Student: How does an antibody grip a helical surface where hydrophobic side chains lie among acids and arginines, each wanting a different partner? That is the problem posed by small, acid-soluble spore protein I from Thermoanaerobacterium.

The target sequence is: MDIRRIVLDNLKNRSKDEIKGFIQDAVDTKEENAIPGLGIIFEAAWEKMNDAEKNNMMDYVMRGIS

The starting antibody Fv is: VH: QVQLVQSGAEVKKPGASVKVSCKAFGYNFSVYDMHWVRQAPGQGLEWVGWINLENGETNYAQKFQGRVTMTRDTSISTAYMELSRLRSDDTAVYYCARELGFLPTPGIWGQGTMVTVSS VL: DIQMTQSPSSVSASVGDRVTIACRASESIYDYLNWYQQRPGKAPQLLIYAADILQSGVPSRFSGSGSGTDFTLTINSLQPEDFATYYCQQDYGNPWTFGGGTKLEIK

Folding the sequences together gives this model.
């Protein structure tokens, strides 16, 4: 299964504002088909972060799930 | 909740034009690409093209290039497909379909608009 | 253009049967393959995307498999509401193309 490739291929030519819009609309509508895409872009971002950036991101994650 | 509602059936003569509308409800209209797909009576599905609703960029299947125009009005969350120089073999149901977003797949479909082209 | 060939063009089956529908692409489309169900007089409905992922709300008796050029839709334990036409569709290359359809009829 290569859903990671399909999602990332679809997003590589999209603007930052478009992708932010996908994220916001997924949150607002609660569409379940968006969940894999949210995970994939979080994974892609996480893999590019250094340790300080990861620690900072975890502050936001912990606030969201508390 | 998320829904696409299309304009009503049209009857046209050969050589005329038709403009079909597709109004979106329940989501952020402009962030998703919109596809148009047609189906002649008793036949299969045929992709016409897509439009990026944020910036207006379009991509048409080659057989429709020069005859189809896709537009939108973001203020009323409505996409349009106009087909000109109609012929009898353009008789079909025309569907709008929204991509899933993170995936390019046309996943949410309008109810369809019958366009009949006859003398 | 990437040609999508479905087989069979029609199939007769009984409630409770297991049915398989094949779709072949003229060149590799990786996992960029979608399946749709269309009941008479209705718009197509997405069943499966990315070759094998069920759309939300689709019953688990539907499954997809394959990659590259050869794909299969399987319906386990056929129900009365499953009698419809099924289409595969690729979204890898422009123009996006559909298979010719498979009409599933009650035996």
């Amino acid at each position: 299964m290569d859903i990671r490739r399909i999602v990332l291929d679809n997003l590589k030519n999209r603007s930052k504002d478009e992708i932010k819009g996908f994220i916001q609309d997924a949150v607002d509508t609660k569409e379940e088909n968006a969940i894999p895409g949210l995970g994939i872009i979080f994974e892609a971002a996480w893999e590019k972060m250094n340790d300080a950036e990861k620690n900072n991101m975890m502050d936001y994650v912990m606030r969201g799930i508390s | 909740q998320v829904q696409l509602v299309q304009s009503g059936a049209e009857v046209k003569k050969p050589g005329a034009s038709v403009k079909v509308s597709c109004k979106a409800f329940g989501y952020n209209f402009s962030v998703y690409d919109m596809h148009w797909v047609r189906q002649a009576p008793g036949q299969g599905l045929e992709w016409v093209g897509w439009i990026n609703l944020e910036n207006g960029e379009t991509n048409y299947a080659q057989k429709f290039q020069g005859r189809v125009t896709m537009t939108r009005d973001t203020s009323i969350s409505t996409a349009y497909m106009e087909l000109s120089r109609l012929r009898s073999d353009d008789t079909a149901v025309y569907y709008c379909a929204r991509e899933l977003g993170f995936l390019p797949t046309p996943g949410i479909w309008g109810q369809g608009t019958m366009v009949t082209v006859s003398s | 253009d990437i040609q999508m060939t479905q087989s069979p063009s029609s199939v007769s089956a009984s409630v409770g049967d297991r049915v398989t529908i094949a779709c072949r692409a003229s060149e590799s489309i990786y996992d960029y393959l979608n399946w749709y169900q269309q009941r008479p007089g209705k718009a197509p409905q997405l069943l499966i995307y990315a070759a094998d992922i069920l759309q939300s709300g689709v019953p688990s008796r539907f499954s997809g498999s394959g990659s590259g050029t050869d794909f299969t839709l399987t319906i386990n334990s056929l129900q009365p509401e499953d009698f419809a036409t099924y289409y595969c569709q690729q979204d890898y290359g422009n123009p996006w193309t559909f298979g010719g359809g498979t009409k599933l009829e009650i035996k």

Tutor: We can compare variants, bearing in mind that every structure and binding outcome here is computed, not measured. Numbering runs sequentially along each chain. Residues marked heavy or light are the antibody's.

Student: What happens with aspartate in place of heavy Tyr32, in CDR-H1?

Tutor: Predicted binding is about the same, so the starting design remains the current lead. The tyrosine rests against target Phe22 and hydrogen-bonds to target Asp25. Aspartate gives up both and puts its negative charge beside Asp25. Other contacts shift, but they do not clearly explain why this is tolerated.

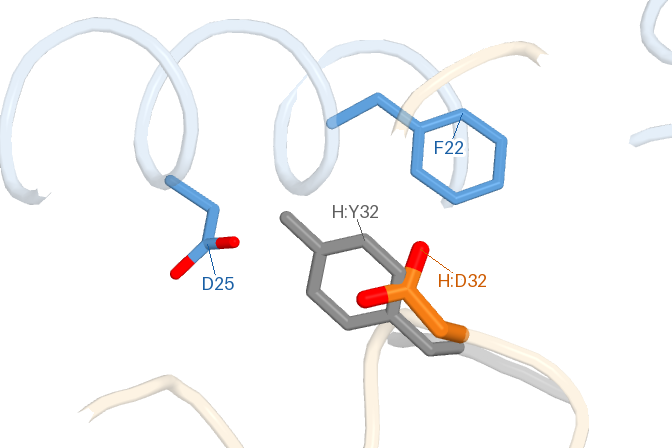
Aspartate in place of heavy Tyr32 near target Phe22 and Asp25, with the old side chain gray, the new one orange and target residues blue. Dashes in these pictures mark polar contacts in a single prediction; the description keeps to bonds found in a majority of the models.

Student: And lysine in place of heavy Tyr32, with arginine in place of heavy Asn52 in CDR-H2?

Tutor: That is a predicted gain, and this mutant becomes the current lead. Lysine keeps contact with target Phe22 and forms a salt bridge with target Asp25. Arginine loses the asparagine's hydrogen bond to target Glu18 and lies against target Arg14, despite their like charges. The salt bridge plausibly helps, but neither substitution is seen alone.

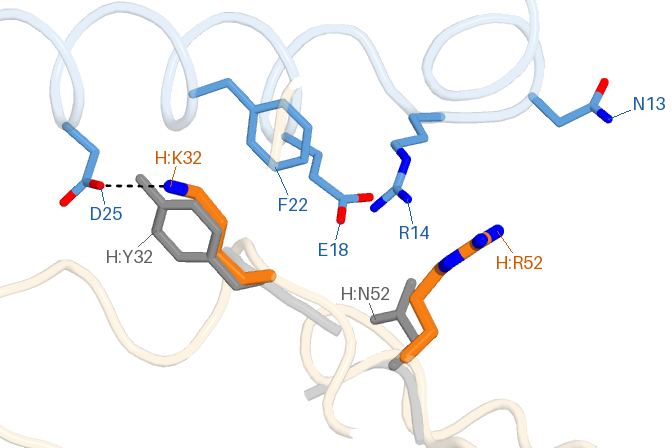
Lysine and arginine in place of heavy Tyr32 and Asn52, with target Arg14, Glu18, Phe22 and Asp25.

Student: What about isoleucine in place of light Tyr32 in CDR-L1, and tryptophan in place of light Ala50 in CDR-L2?

Tutor: The modelled interaction gets weaker. Isoleucine still meets target Ile6 but cannot make the tyrosine's hydrogen bond to target Asp9. Tryptophan covers target Asp2, Ile3 and Ile6, while light Tyr30 and Ile53 lose their contacts with target Arg5 and Ile3, respectively. The added surface apparently does not repay these losses.

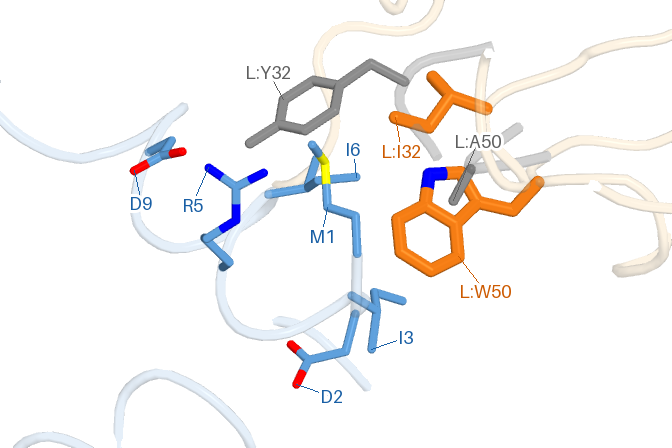
Isoleucine and tryptophan in place of light Tyr32 and Ala50, with target Asp2, Ile3, Ile6 and Asp9.

Student: Suppose we have alanine in place of heavy Asp33 in CDR-H1, and asparagine in place of heavy Glu99 in CDR-H3?

Tutor: This pair is expected to reduce affinity. Both acids form salt bridges with target Arg14 in the current lead. Alanine has no lasting contact, and asparagine only grazes target Asn10 and Phe22. Stripping both partners from Arg14 is the likely cost.

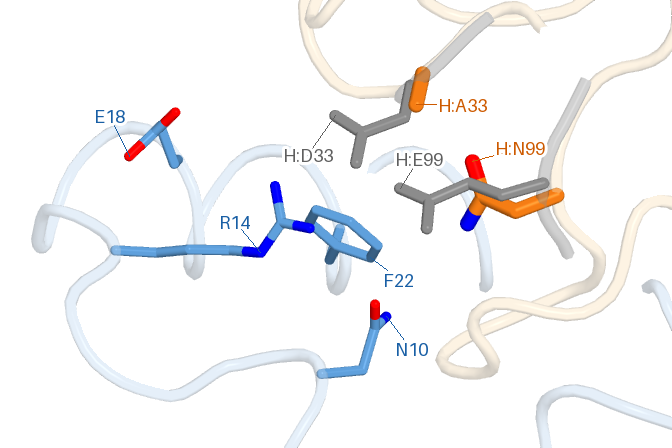
Alanine and asparagine in place of heavy Asp33 and Glu99, with target Asn10, Arg14, Glu18 and Phe22.

Student: How does tryptophan in place of heavy Glu99 fare alone?

Tutor: It is less likely to bind, by the model. The ring touches target Asn10, Arg14 and Phe22, but the glutamate's hydrogen bond to Asn10 and salt bridge to Arg14 disappear. Heavy Lys32 also loses its bridge to target Asp25. Bulk seems a poor replacement for charge here.

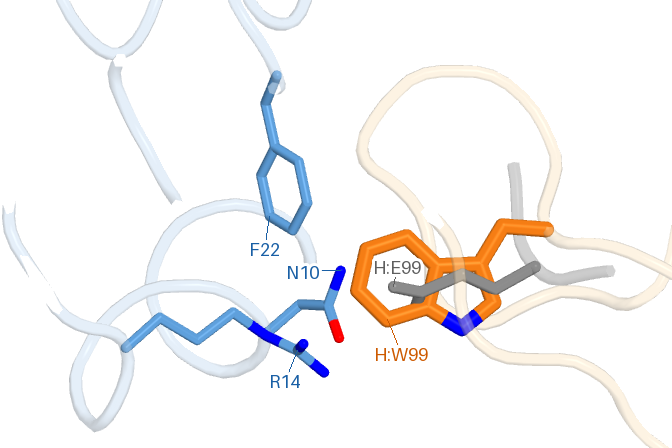
Tryptophan in place of heavy Glu99, with target Asn10, Arg14 and Phe22.

Student: What does phenylalanine in place of heavy Lys32 do?

Tutor: Predicted binding is stronger, making this the current lead, with heavy Arg52 retained. The ring lies against target Phe22 and Asp25, giving up the lysine's salt bridge. Elsewhere, heavy Arg52 gains a bridge to target Glu18, while heavy Arg98 loses one to target Glu31. I infer that a nonpolar ring beside Phe22 is worth more than the charge pair it replaces.

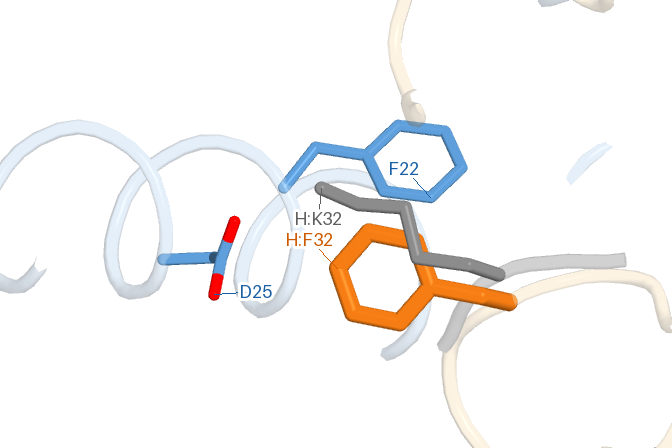
Phenylalanine in place of heavy Lys32, with target Phe22 and Asp25.

Student: And leucine in place of heavy Phe102, in CDR-H3?

Tutor: That brings a large predicted loss. Phenylalanine sits in a hydrophobic pocket formed by target Val7, Leu11, Phe22, Ile23, Ala34, Gly37, Leu38 and Ile41. Leucine preserves the backbone hydrogen bond to target Asn10 but no longer reaches Val7, Ile23, Ala34 or Ile41. Though hydrophobic, it probably leaves the pocket underfilled.

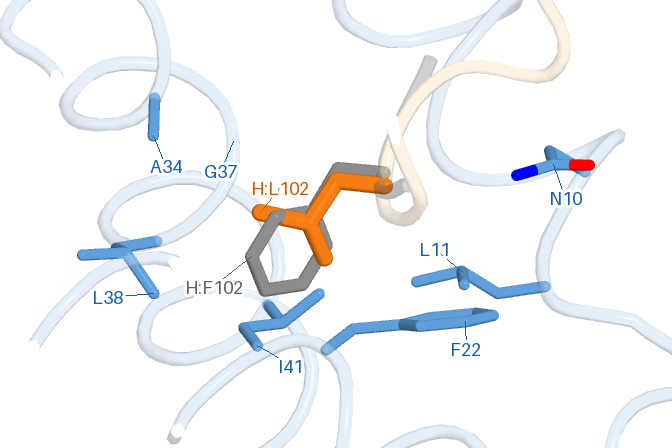
Leucine in place of heavy Phe102, with target Leu11, Phe22, Ala34, Leu38 and Ile41.

Student: What about alanine in place of heavy Gly101 in CDR-H3, plus glutamate in place of light Gln55 in CDR-L2?

Tutor: The modelled interaction gets much weaker. Alanine touches target Ala34, but the glycine's backbone hydrogen bond to target Asn10 is lost. Glutamate keeps the glutamine's hydrogen bond to target Asn33 while adding charge near an acidic stretch. Either a disturbed loop backbone or repulsion could be responsible.

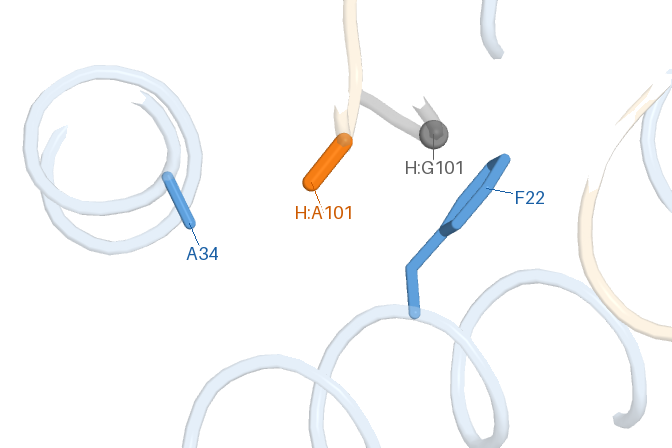
Alanine in place of heavy Gly101, with target Phe22 and Ala34.

Student: Take threonine in place of heavy Glu99, and serine in place of light Tyr49 in the framework. What follows?

Tutor: Predicted binding is weaker. Threonine loses the glutamate's links to target Asn10 and Arg14, and serine loses the tyrosine's contact with target Asn33. Both seem too short to hold on to the target. The salt bridge from heavy Arg52 to target Glu18 goes too.

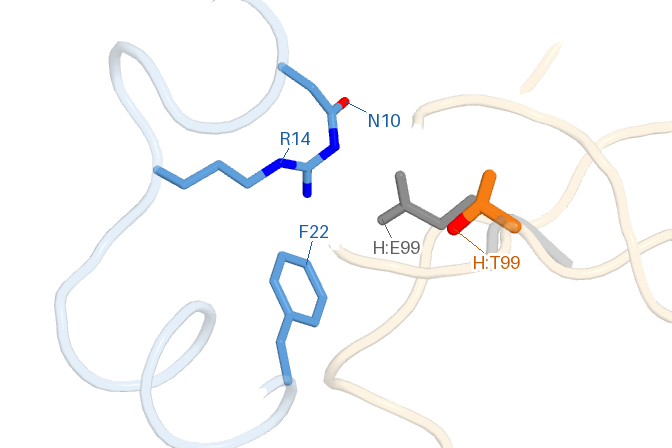
Threonine in place of heavy Glu99, with target Asn10, Arg14 and Phe22.

Student: How about lysine in place of heavy Tyr27 and isoleucine in place of heavy Asp33, both in CDR-H1?

Tutor: Together they are expected to enhance affinity, and both enter the current lead. Isoleucine trades a salt bridge with target Arg14 for close packing against it, and removes a negative charge near target Glu18. Lysine, like the tyrosine, hardly reaches the target, but neighbouring heavy Asn28 gains hydrogen bonds to target Asp25 and Asp28. With heavy Glu99 still pairing with Arg14, the second acid may be dispensable, though the credit cannot be divided.

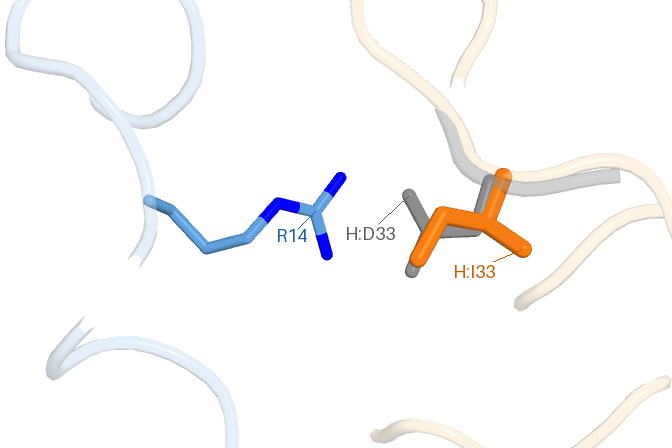
Isoleucine in place of heavy Asp33, with target Arg14.

Student: What is the effect of alanine in place of heavy Phe102?

Tutor: By the model, this mutant is far less likely to bind. The backbone still hydrogen-bonds to target Asn10, but all the ring's pocket contacts vanish, and heavy Val31 loses contacts too. A methyl group presumably leaves the pocket nearly empty.

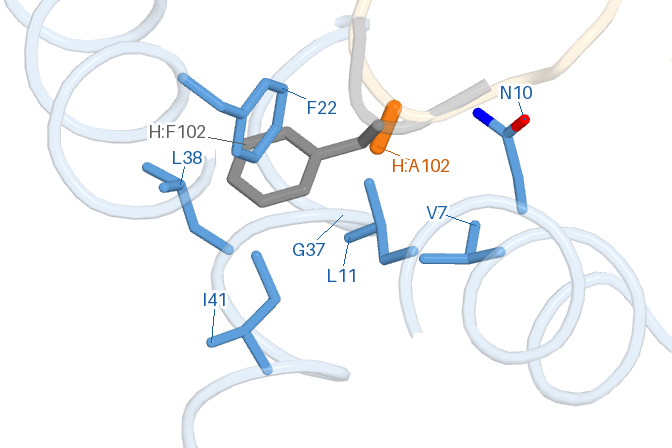
Alanine in place of heavy Phe102, with target Val7, Asn10, Leu11, Phe22 and Leu38.

Student: And glutamine in place of heavy Phe32, with alanine in place of light Tyr32?

Tutor: Predicted binding is far weaker. Glutamine stays against target Phe22 but loses target Asp25. Alanine only brushes target Ile6 and has no hydrogen bond to target Asp9. Removing an aromatic ring from each chain probably loosens separate parts of the interface, in unknown proportions.

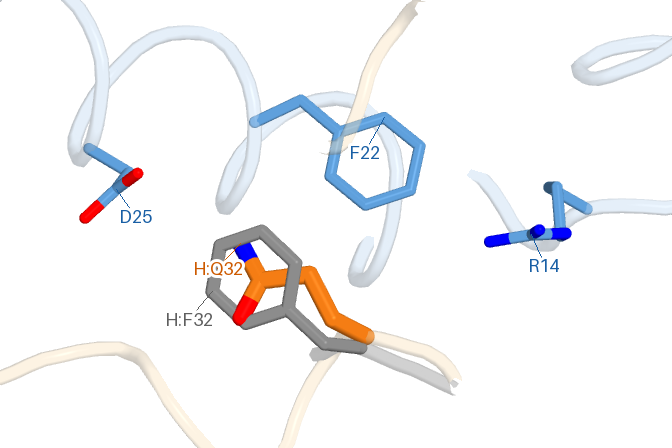
Glutamine in place of heavy Phe32, with target Arg14, Phe22 and Asp25.

Student: What of valine in place of heavy Phe32, with methionine in place of heavy Glu54 in CDR-H2?

Tutor: The result is a predicted loss. Valine scarcely reaches target Phe22 and loses target Asp25. Methionine lies against target Asp17 and Glu18 without the glutamate's repulsion, but gives up a hydrogen bond to target Ser15. Any electrostatic relief seems outweighed by the missing contacts.

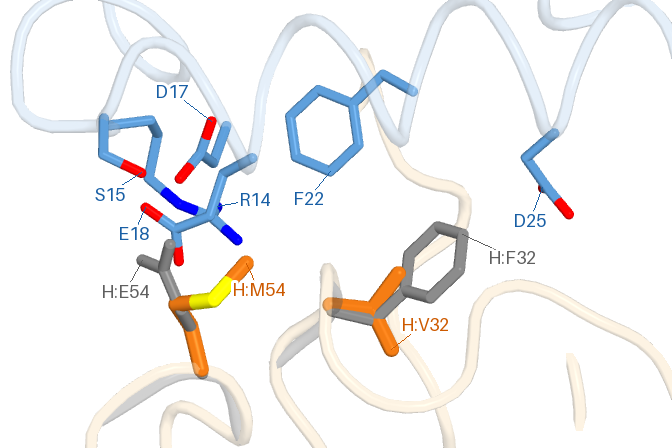
Valine and methionine in place of heavy Phe32 and Glu54, with target Ser15, Asp17, Glu18, Phe22 and Asp25.

Student: Suppose there is leucine in place of heavy Ile33 and valine in place of heavy Phe102?

Tutor: That is expected to reduce affinity sharply. Leucine meets target Arg14 as isoleucine does. Valine keeps the backbone bond to target Asn10, but within the pocket it reaches only target Val7 and Gly37. Given the other substitutions at heavy Phe102, the missing ring is the likelier cause.

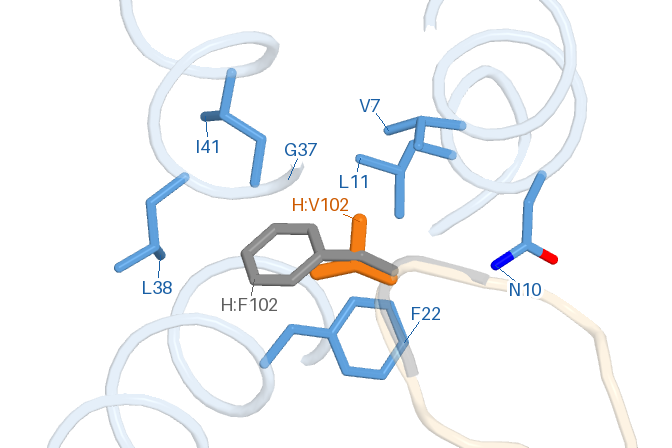
Valine in place of heavy Phe102, with target Val7, Asn10, Leu11, Phe22 and Gly37.

Student: What happens with lysine in place of heavy Leu103 in CDR-H3, and glycine in place of light Ser56 in CDR-L2?

Tutor: The modelled interaction weakens. Lysine keeps the leucine's contact with target Ile3 but loses target Val7. Both new residues hydrogen-bond to target Asn33, whereas the serine only skims target Glu32. However, heavy Leu100 and light Tyr49 lose their hold on Asn33. A charge may suit the nonpolar Ile3 and Val7 poorly, though the glycine could also contribute.

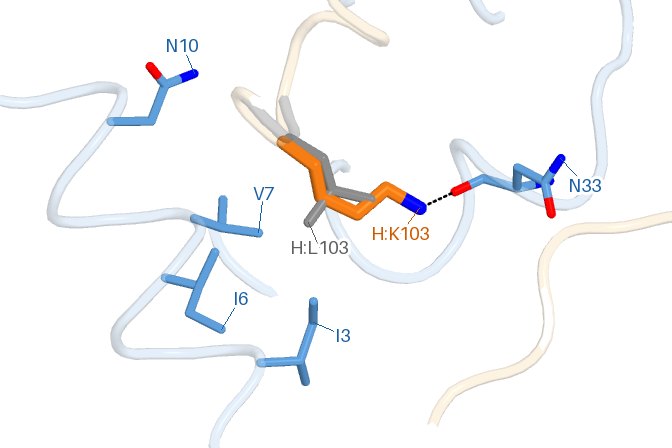
Lysine in place of heavy Leu103, with target Ile3, Val7 and Asn33.

Student: And tyrosine in place of heavy Gly101?

Tutor: The model makes this mutant less likely to bind. Tyrosine hydrogen-bonds to target Glu31 and touches target Asn33 and Ala34. Yet the backbone bond to target Asn10 is lost, as with alanine, and heavy Asn28 lets go of target Asp25. Glycine may permit a loop shape that side chains disturb.

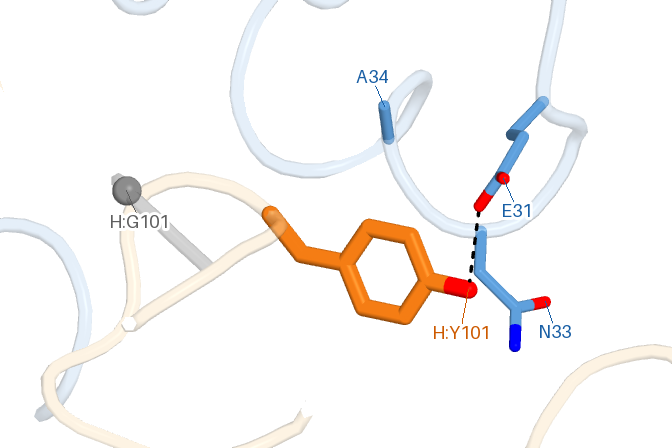
Tyrosine in place of heavy Gly101, with the old binder laid onto the new pose beside target Glu31, Asn33 and Ala34.

Student: Which design ranks highest overall?

Tutor: The current lead, whose heavy chain has lysine in place of Tyr27, phenylalanine in place of Tyr32, isoleucine in place of Asp33 and arginine in place of Asn52. Its light chain is unchanged. Predicted binding is far stronger than at the start, and the interface is modelled with confidence.

Its sequence is: VH: QVQLVQSGAEVKKPGASVKVSCKAFGKNFSVFIMHWVRQAPGQGLEWVGWIRLENGETNYAQKFQGRVTMTRDTSISTAYMELSRLRSDDTAVYYCARELGFLPTPGIWGQGTMVTVSS VL: DIQMTQSPSSVSASVGDRVTIACRASESIYDYLNWYQQRPGKAPQLLIYAADILQSGVPSRFSGSGSGTDFTLTINSLQPEDFATYYCQQDYGNPWTFGGGTKLEIK

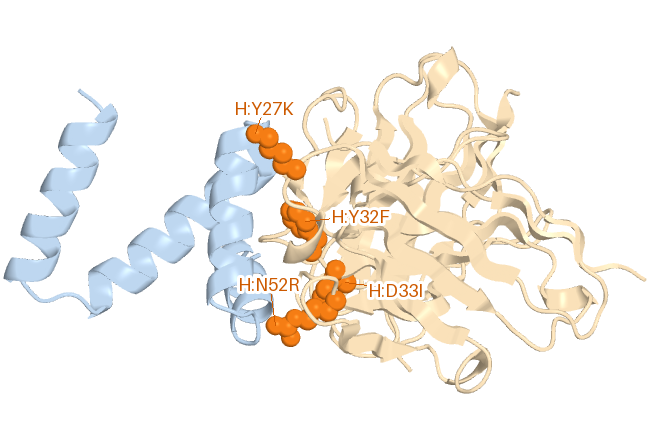
The whole final complex, with the target pale blue, the binder pale orange and side chains that differ from the start as orange spheres.

Student: So what does this target want from a binder?

Tutor: Above all, the predictions favor phenylalanine at heavy 102, filling the hydrophobic pocket. Around it they favor glycine at heavy 101 for the backbone bond to target Asn10, and glutamate at heavy 99 to pair with target Arg14. At heavy 32, phenylalanine against target Phe22 does best.

With less certainty, because the substitutions come in pairs, they favor isoleucine at heavy 33 together with lysine at heavy 27, arginine at heavy 52 near target Glu18, leucine at heavy 103 against target Ile3 and Val7, and tyrosine at light 32 reaching target Ile6 and Asp9.

They argue against smaller aliphatic residues at heavy 102, removing the charge at heavy 99, or adding a side chain at heavy 101, even when the replacement makes new contacts of its own.